A nanobody against UPF0147 protein B6U78_02595

A tryptophan stands out from the helical face of the target, UPF0147 protein B6U78_02595, with mostly polar and charged side chains around it. The binder is a nanobody that covers it with CDR2, CDR3 and part of the framework. All structures here are computed, and each outcome comes from comparing predicted interfaces, with nothing measured.

Target sequence: MEKYEEIIKMMDALINDRTIPRNIRGAIDEAKNVLINSKDEEVVKISSAINILDEITNDPNMPLYARTRIWNIVSRLEEIRTKLEK

Starting nanobody: QVQLVESGGGLVQAGGSLRLSCAASGRTSSIVAMGWFRQAQGKEREFVATILLFSGRTYYTNSVKGRFTISRDDATNTVYLQMNSLKPEDTAIYYCAAFKPYYYDDEEPEGGVDYWGQGTQVTVSS

Modelled complex:
């Protein structure tokens, strides 16, 4: 909820960036929807979002700045997941 | 604020191996990821490999998957790139890179990278 606020804003910035290919923007939007709307346990939601983001990191058309933003988002999600598992 | 020092480059025959090292110093607690980029003569700098420092999760460009491995030593803030089965196409200057956390309102750093090393030459002869 509140812990995802910064991450969601980072995701929205990428989703609305028309210089990023549509398939990549769509995958980021899907990951966002998992975090917000899924009824699964929080750890499961986070893991699902990370898996979606991992699948697009191999796209050769992804701009470098988008790669680094996605890596940043994944890193933050991993920190949250680790804190929940403690 | 962060300094990156690469080492381990050199000349090697095709099929051979090299291990690159990158030591980070300074305010390294602010770094969320480190990685390797390369630039062949006459080409743009391209992504090679990245490791997320919190989890150890790794990413690779397609042309090096299965041949290159990025790893880290948290105690020394050092990342390594083990390069196996080297090809002449791998010839390039290899740059270490480091990334700070981004927030939704932050300015984009040049090339999406916050810190660059000086680079180390890798030459693969046929």
């Amino acid at each position: 909820m509140e812990k995802y606020e910064e991450i969601i804003k980072m995701m929205d910035a990428l989703i609305n960036d028309r210089t990023i290919p549509r398939n990549i923007r769509g995958a980021i939007d899907e990951a966002k929807n998992v975090l917000i709307n899924s009824k699964d346990e929080e750890v499961v939601k986070i893991s699902s979002a990370i898996n979606i983001l991992d699948e697009i990191t191999n796209d050769p058309n992804m701009p470098l700045y988008a790669r680094t933003r996605i890596w940043n988002i994944v890193s933050r999600l991993e920190e949250i997941r680790t804190k929940l598992e403690k | 604020q962060v300094q990156l020092v690469e080492s381990g480059g050199g000349l090697v025959q095709a099929g051979g191996s090299l291990r690159l090292s990158c030591a980070a110093s300074g305010r390294t607690s602010s770094i969320v990821a480190m990685g390797w980029f390369r630039q062949a003569q006459g080409k743009e700098r391209e992504f090679v490999a990245t490791i997320l420092l919190f989890s150890g999760r790794t990413y690779y460009t397609n042309s090096v998957k299965g041949r290159f491995t990025i790893s880290r030593d948290d105690a020394t803030n050092t990342v390594y790139l083990q390069m196996n089965s080297l090809k002449p196409e791998d010839t390039a200057i290899y740059y270490c890179a480091a990334f700070k956390p981004y927030y939704y309102d932050d300015e984009e750093p040049e090339g999406g990278v916050d810190y660059w090393g000086q680079g180390t030459q890798v030459t693969v002869s046929s």

Numbering runs sequentially along each chain and follows no antibody scheme. Every swap is in the binder, and each variant is built on the best design so far.

The first variant pairs L52V with Y59W in CDR2. L52 rests on the target's W71 and V74, while Y59 lies against D54, T57 and W71 and hydrogen-bonds to D54. This binder should bind far less avidly than the starting design. It finds no reliable pose, so I can only suspect that valine falls short or that the bulky indole cannot stand in for the phenol.

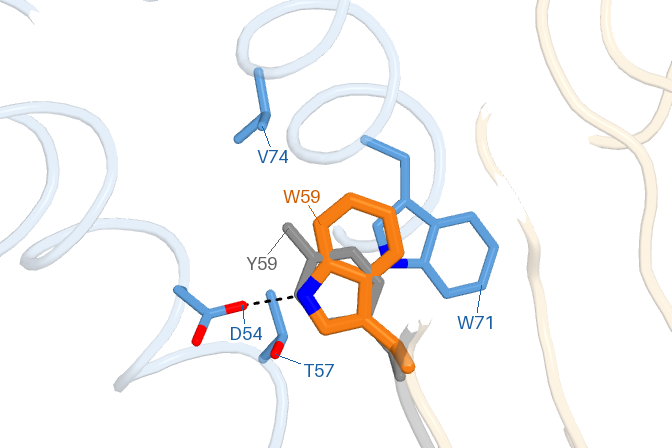
Y59W is shown with the old side chain gray, the new one orange, and target residues D54, T57, W71 and V74 blue. The close-ups each come from a single predicted structure, whose polar contacts are dashed; some don't hold up in repeat predictions, and the text doesn't count them.

R57Q and F99Y change an arginine that forms salt bridges with target D54 and E78, and a CDR3 ring lying on T68 and W71. The variant likely ranks far below the starting design. Its placement is uncertain; losing the salt bridges is a plausible cost, though the added hydroxyl could also matter.

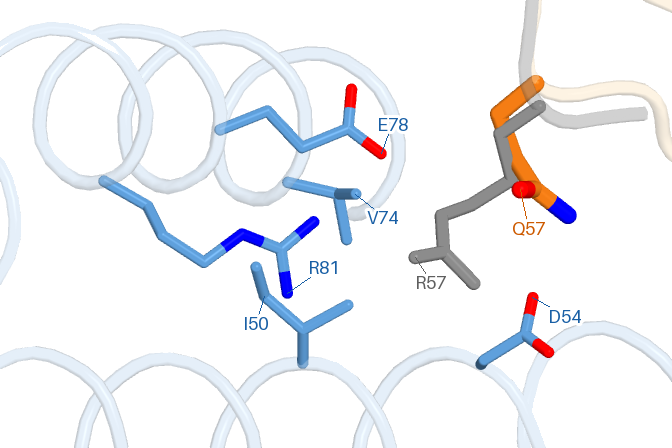
R57Q is shown with target D54, E78 and R81.

Y102Q replaces a CDR3 tyrosine that touches target M10, R69 and N72 and makes backbone hydrogen bonds to N72 and R76. The swap improves predicted affinity and is carried forward. Glutamine keeps the backbone bonds, gives up M10 and gains a hydrogen bond to T68, which suggests that a flexible amide suits this polar patch better than a ring.

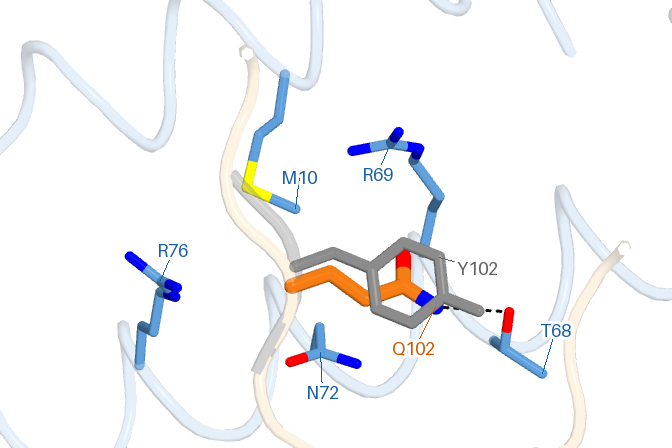
Y102Q is shown with target M10, T68, R69, N72 and R76.

F99Y now comes with Q102D, altering the ring on target T68 and W71 and the glutamine bonded to T68. This binder should bind far less avidly than the best design so far. Y99 keeps the same partners, and D102 gains a salt bridge to R69 but loses the T68 bond. Burying a carboxylate or a hydroxyl may be costly, but I cannot separate the two.

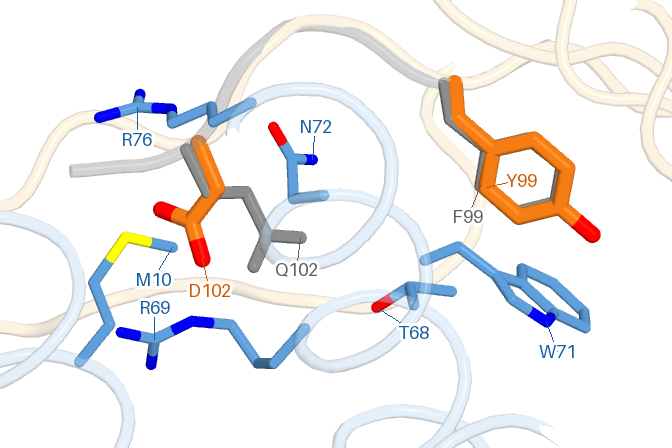
Q102D and F99Y are shown with target T68, R69, W71 and N72.

Y104H changes a CDR3 tyrosine that lies across target K9 and M10, with a backbone hydrogen bond to E6. With it, the binder likely ranks far below the best design so far. Histidine retains only K9, so the larger, more hydrophobic ring seems necessary to hold this edge of the site.

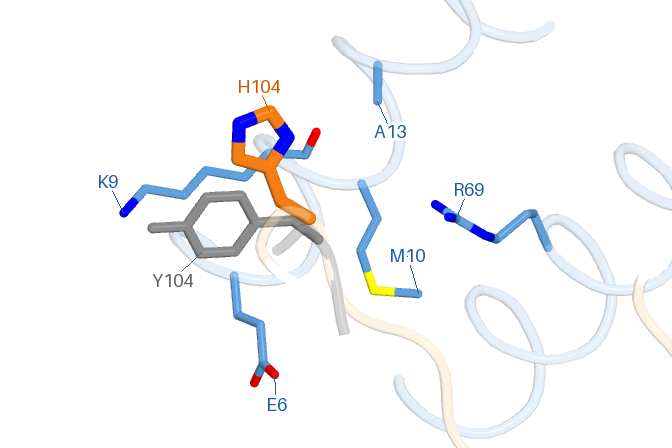
Y104H is shown with target E6, K9 and M10.

Y59L removes the phenol that bonds to target D54 and leans on T57 and W71. Predicted affinity drops sharply, and no convincing complex emerges. Since this swap stands alone, the loss traces to position 59, probably because leucine offers neither the hydroxyl nor the flat ring.

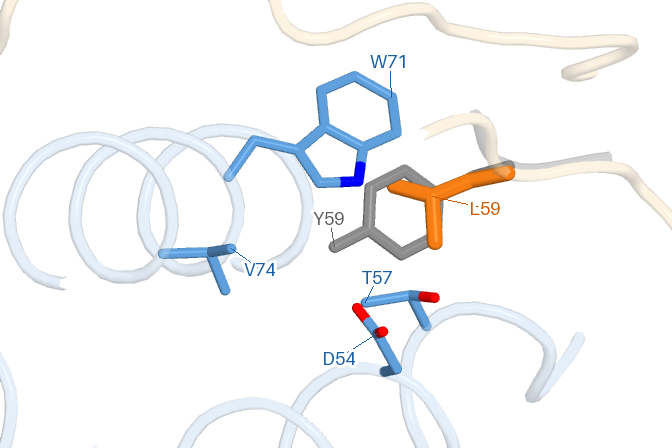
Y59L is shown with target D54, T57, W71 and V74.

F54N and R57V alter a CDR2 ring lying over target E78, E79 and T82, and the arginine paired with D54 and E78. The binder should bind far less avidly than the best design so far. There is no dependable pose to inspect, but both swaps plausibly loosen the hold on this acidic stretch.

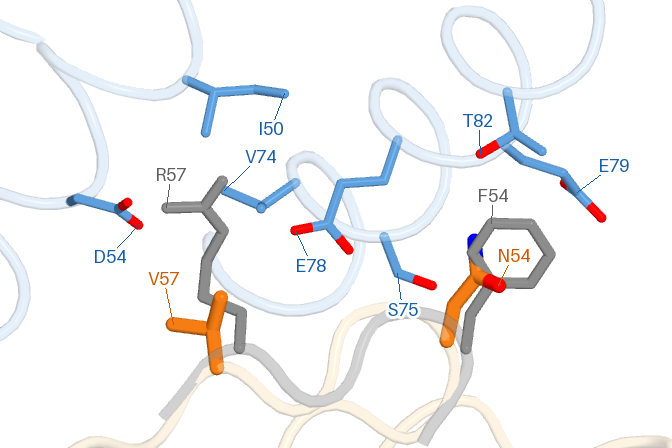
F54N and R57V are shown with target D54, E78, E79 and T82.

F99M and E108M both fall in CDR3, where F99 covers target T68 and W71 and E108 by now has no stable partner. The variant likely ranks above the best design so far, and both swaps are kept. M99 holds the same partners, M108 settles against Y65 and R69, and the binder's G111 gains a backbone bond to T68. The new packing at 108 may help, though either methionine could be responsible.

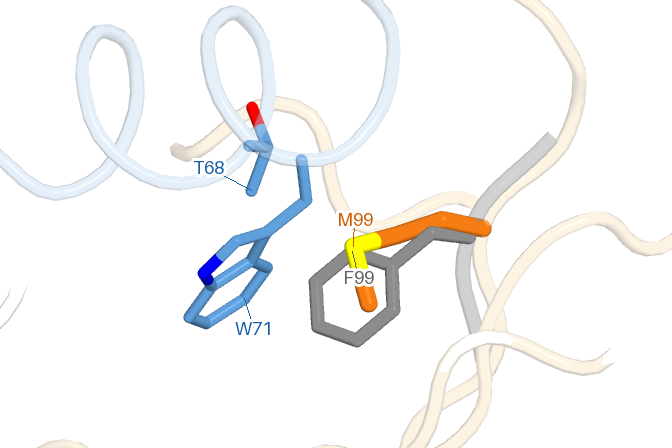
F99M is shown with target T68 and W71.

Y59L is next combined with P101A. The tyrosine still meets target D54, T57 and W71, while the CDR3 proline only grazes N72 and R76. The pair greatly weakens predicted affinity. L59 reaches T57 and W71 but loses D54 altogether, and A101 just brushes N72. Taken with the lone Y59L swap, this points to the D54 contact as an important part of what tyrosine supplies.

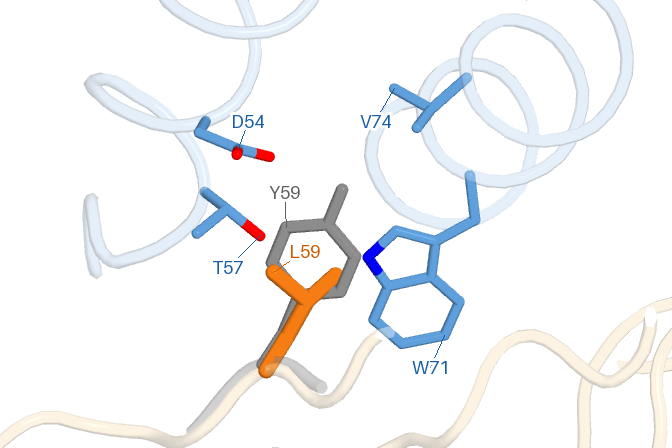
Y59L is shown beside target D54, T57 and W71.

M99V and E107D shorten the methionine on target T68 and W71 and a CDR3 glutamate with no lasting contact. This binder should bind more avidly than the best design so far, and both swaps go forward. V99 still touches T68 and W71, and D107 has no regular partner either. The binder's V32 now meets N72 and its Q102 packs against T68. A compact valine may let its neighbours sit closer, although its effect is not isolated.

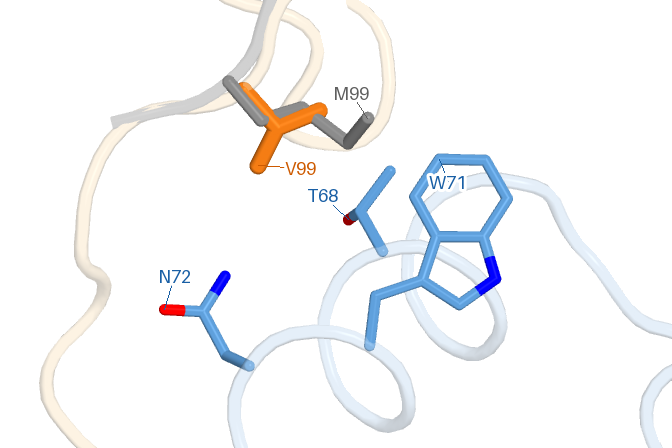
M99V is shown with target T68, W71 and N72.

L52P and Y103A replace the leucine on target W71 and V74 and a CDR3 tyrosine that contacts E6 and R76, with a backbone bond to R69. The variant likely ranks far below the best design so far. It cannot be placed with confidence. I suspect the proline, which lacks an amide hydrogen and could distort CDR2.

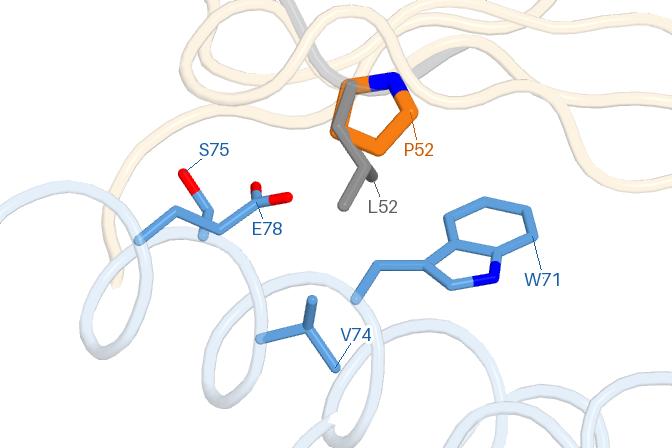
L52P, laid onto the earlier design's pose, is shown with target W71, V74, S75 and E78.

V99F and Q102Y restore the original rings, where valine touches target T68 and W71 and glutamine engages T68, N72 and R76. Computed affinity falls steeply. F99 keeps valine's partners, while Y102 reaches M10 and bonds to R69 but loses T68 and the backbone bond to R76. The binder's V32 also leaves N72, and its F37 leaves W71, as though the rings together prop the surfaces apart.

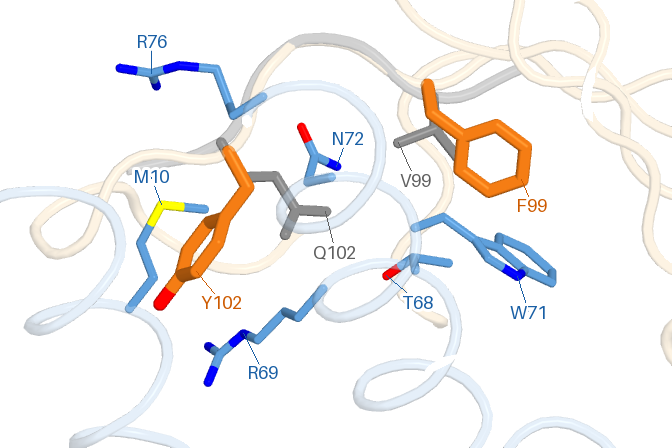
Q102Y and V99F are shown with target M10, T68, R69, W71 and N72.

V32N and T50F change a CDR1 valine against target N72 and a CDR2 threonine against W71. The binder should bind far less avidly than the best design so far. N32 hydrogen-bonds to N72 and F50 touches W71, but the binder's F37 and V99 both lose that tryptophan. Crowding by the new ring is my guess, though the asparagine may contribute.

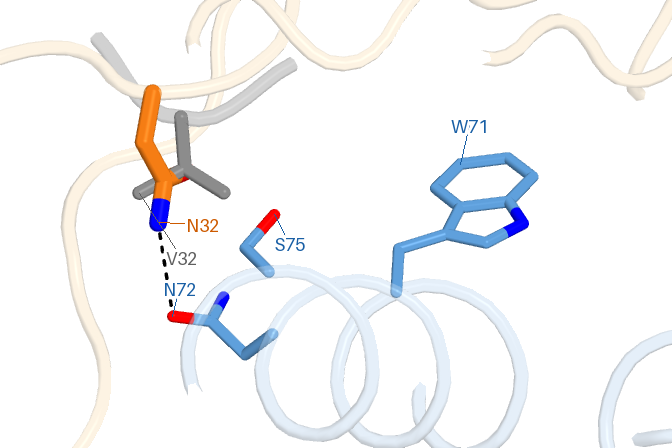
V32N is shown with target W71, N72 and S75.

Y103S takes away the ring lying on target E6 and R76. The variant likely ranks alongside the best design so far and is not adopted. Serine preserves the backbone bond to R69, and the binder's Y104 now packs against E6, so the ring at 103 looks dispensable.

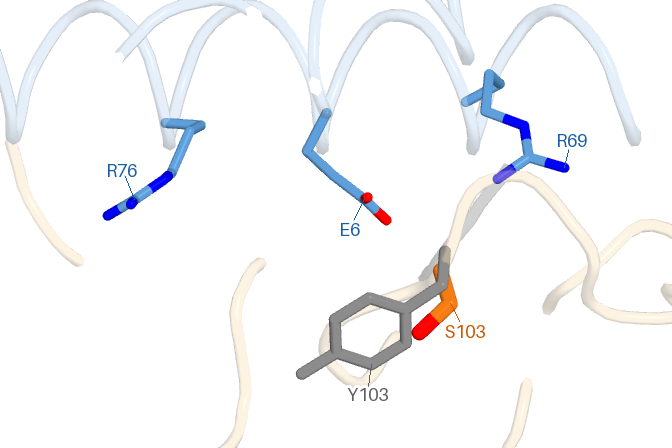
Y103S is shown with target E6, R69 and R76.

Y103R puts a positive charge in place of the same ring, beside target E6 and R76. Predicted affinity is about unchanged, and tyrosine stays. Arginine keeps only the backbone bond to R69 and forms no salt bridge with E6, again suggesting that the main chain does the work here.

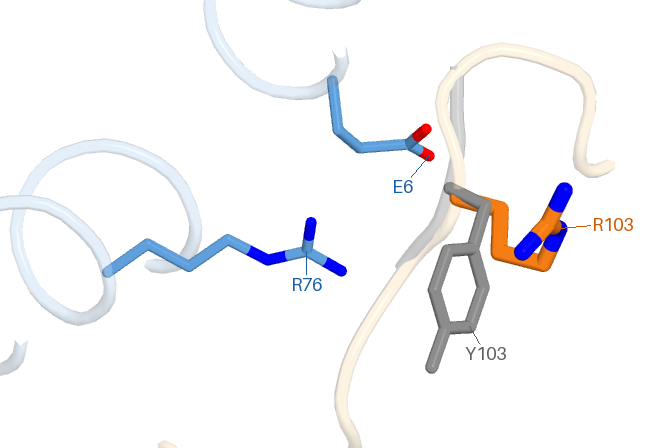
Y103R is shown with target E6 and R76.

Y59G and G112L remove the side chain on target D54, T57 and W71 and enlarge a CDR3 glycine that skims T68. This binder should bind less avidly than the best design so far. G59 scarcely reaches T57, which the binder's F47 now contacts, and L112 takes over Y65 from the binder's M108. These contacts may partly offset the missing tyrosine, but they do not clearly explain why the loss is milder than with leucine at 59.

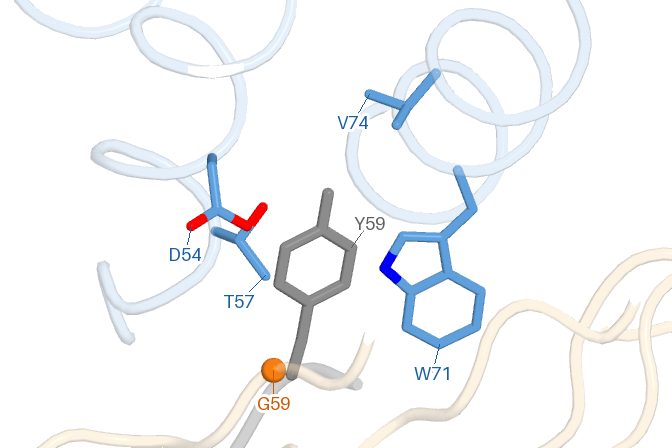
Y59G is shown with target D54, T57, W71 and V74.

T50I and Y103K change the threonine on target W71 and the tyrosine on E6 and R76. The variant likely ranks level with the best design so far, and neither swap is kept. I50 still touches W71 and K103 keeps the backbone bond to R69. Isoleucine, branched like threonine, apparently fits much the same space.

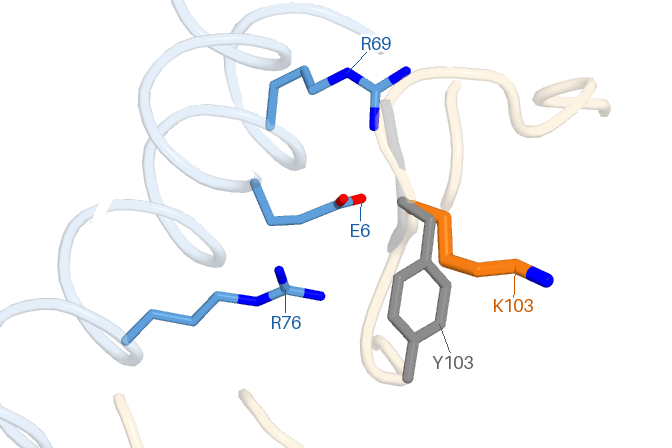
Y103K is shown with target E6, R69 and R76.

The best design overall carries F99V, Y102Q, E107D and E108M. It is predicted to bind far better than the starting nanobody, and its interface is modelled with confidence.

Final nanobody: QVQLVESGGGLVQAGGSLRLSCAASGRTSSIVAMGWFRQAQGKEREFVATILLFSGRTYYTNSVKGRFTISRDDATNTVYLQMNSLKPEDTAIYYCAAVKPQYYDDDMPEGGVDYWGQGTQVTVSS

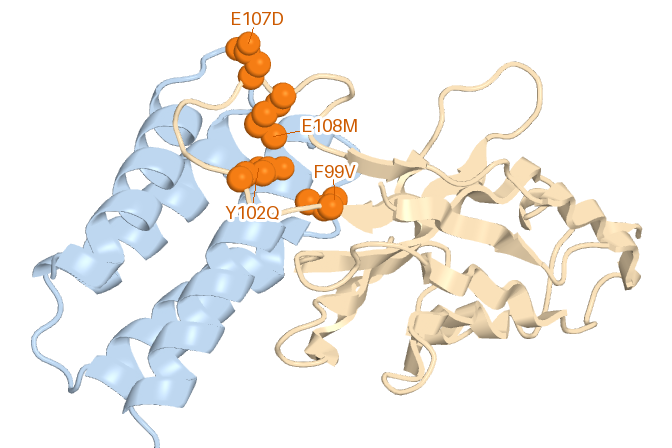
The final complex is shown with the target pale blue, the binder pale orange and the side chains that differ from the start as orange spheres.

The predictions favor a binder that surrounds target W71 closely, using F37, F47, T50, L52, Y59 and V99. Position 59 wants tyrosine, which also bonds to target D54, and position 50 accepts a modest branched side chain. L52, F54 and R57 are best retained, the last two facing the acidic patch around target E78, although each was changed only alongside another swap.

In CDR3, the predictions favor glutamine at 102 to bond with target T68, and tyrosine at 104 to cover K9 and M10. On the evidence of paired swaps, they also favor a compact aliphatic residue at 99 and methionine at 108 against target Y65 and R69. Position 103 tolerates small or basic side chains, with its backbone bond intact. The changes to avoid are replacing Y59, putting histidine at 104 and, less certainly, placing aromatic rings at 50, 99 or 102, aspartate at 102, or proline at 52.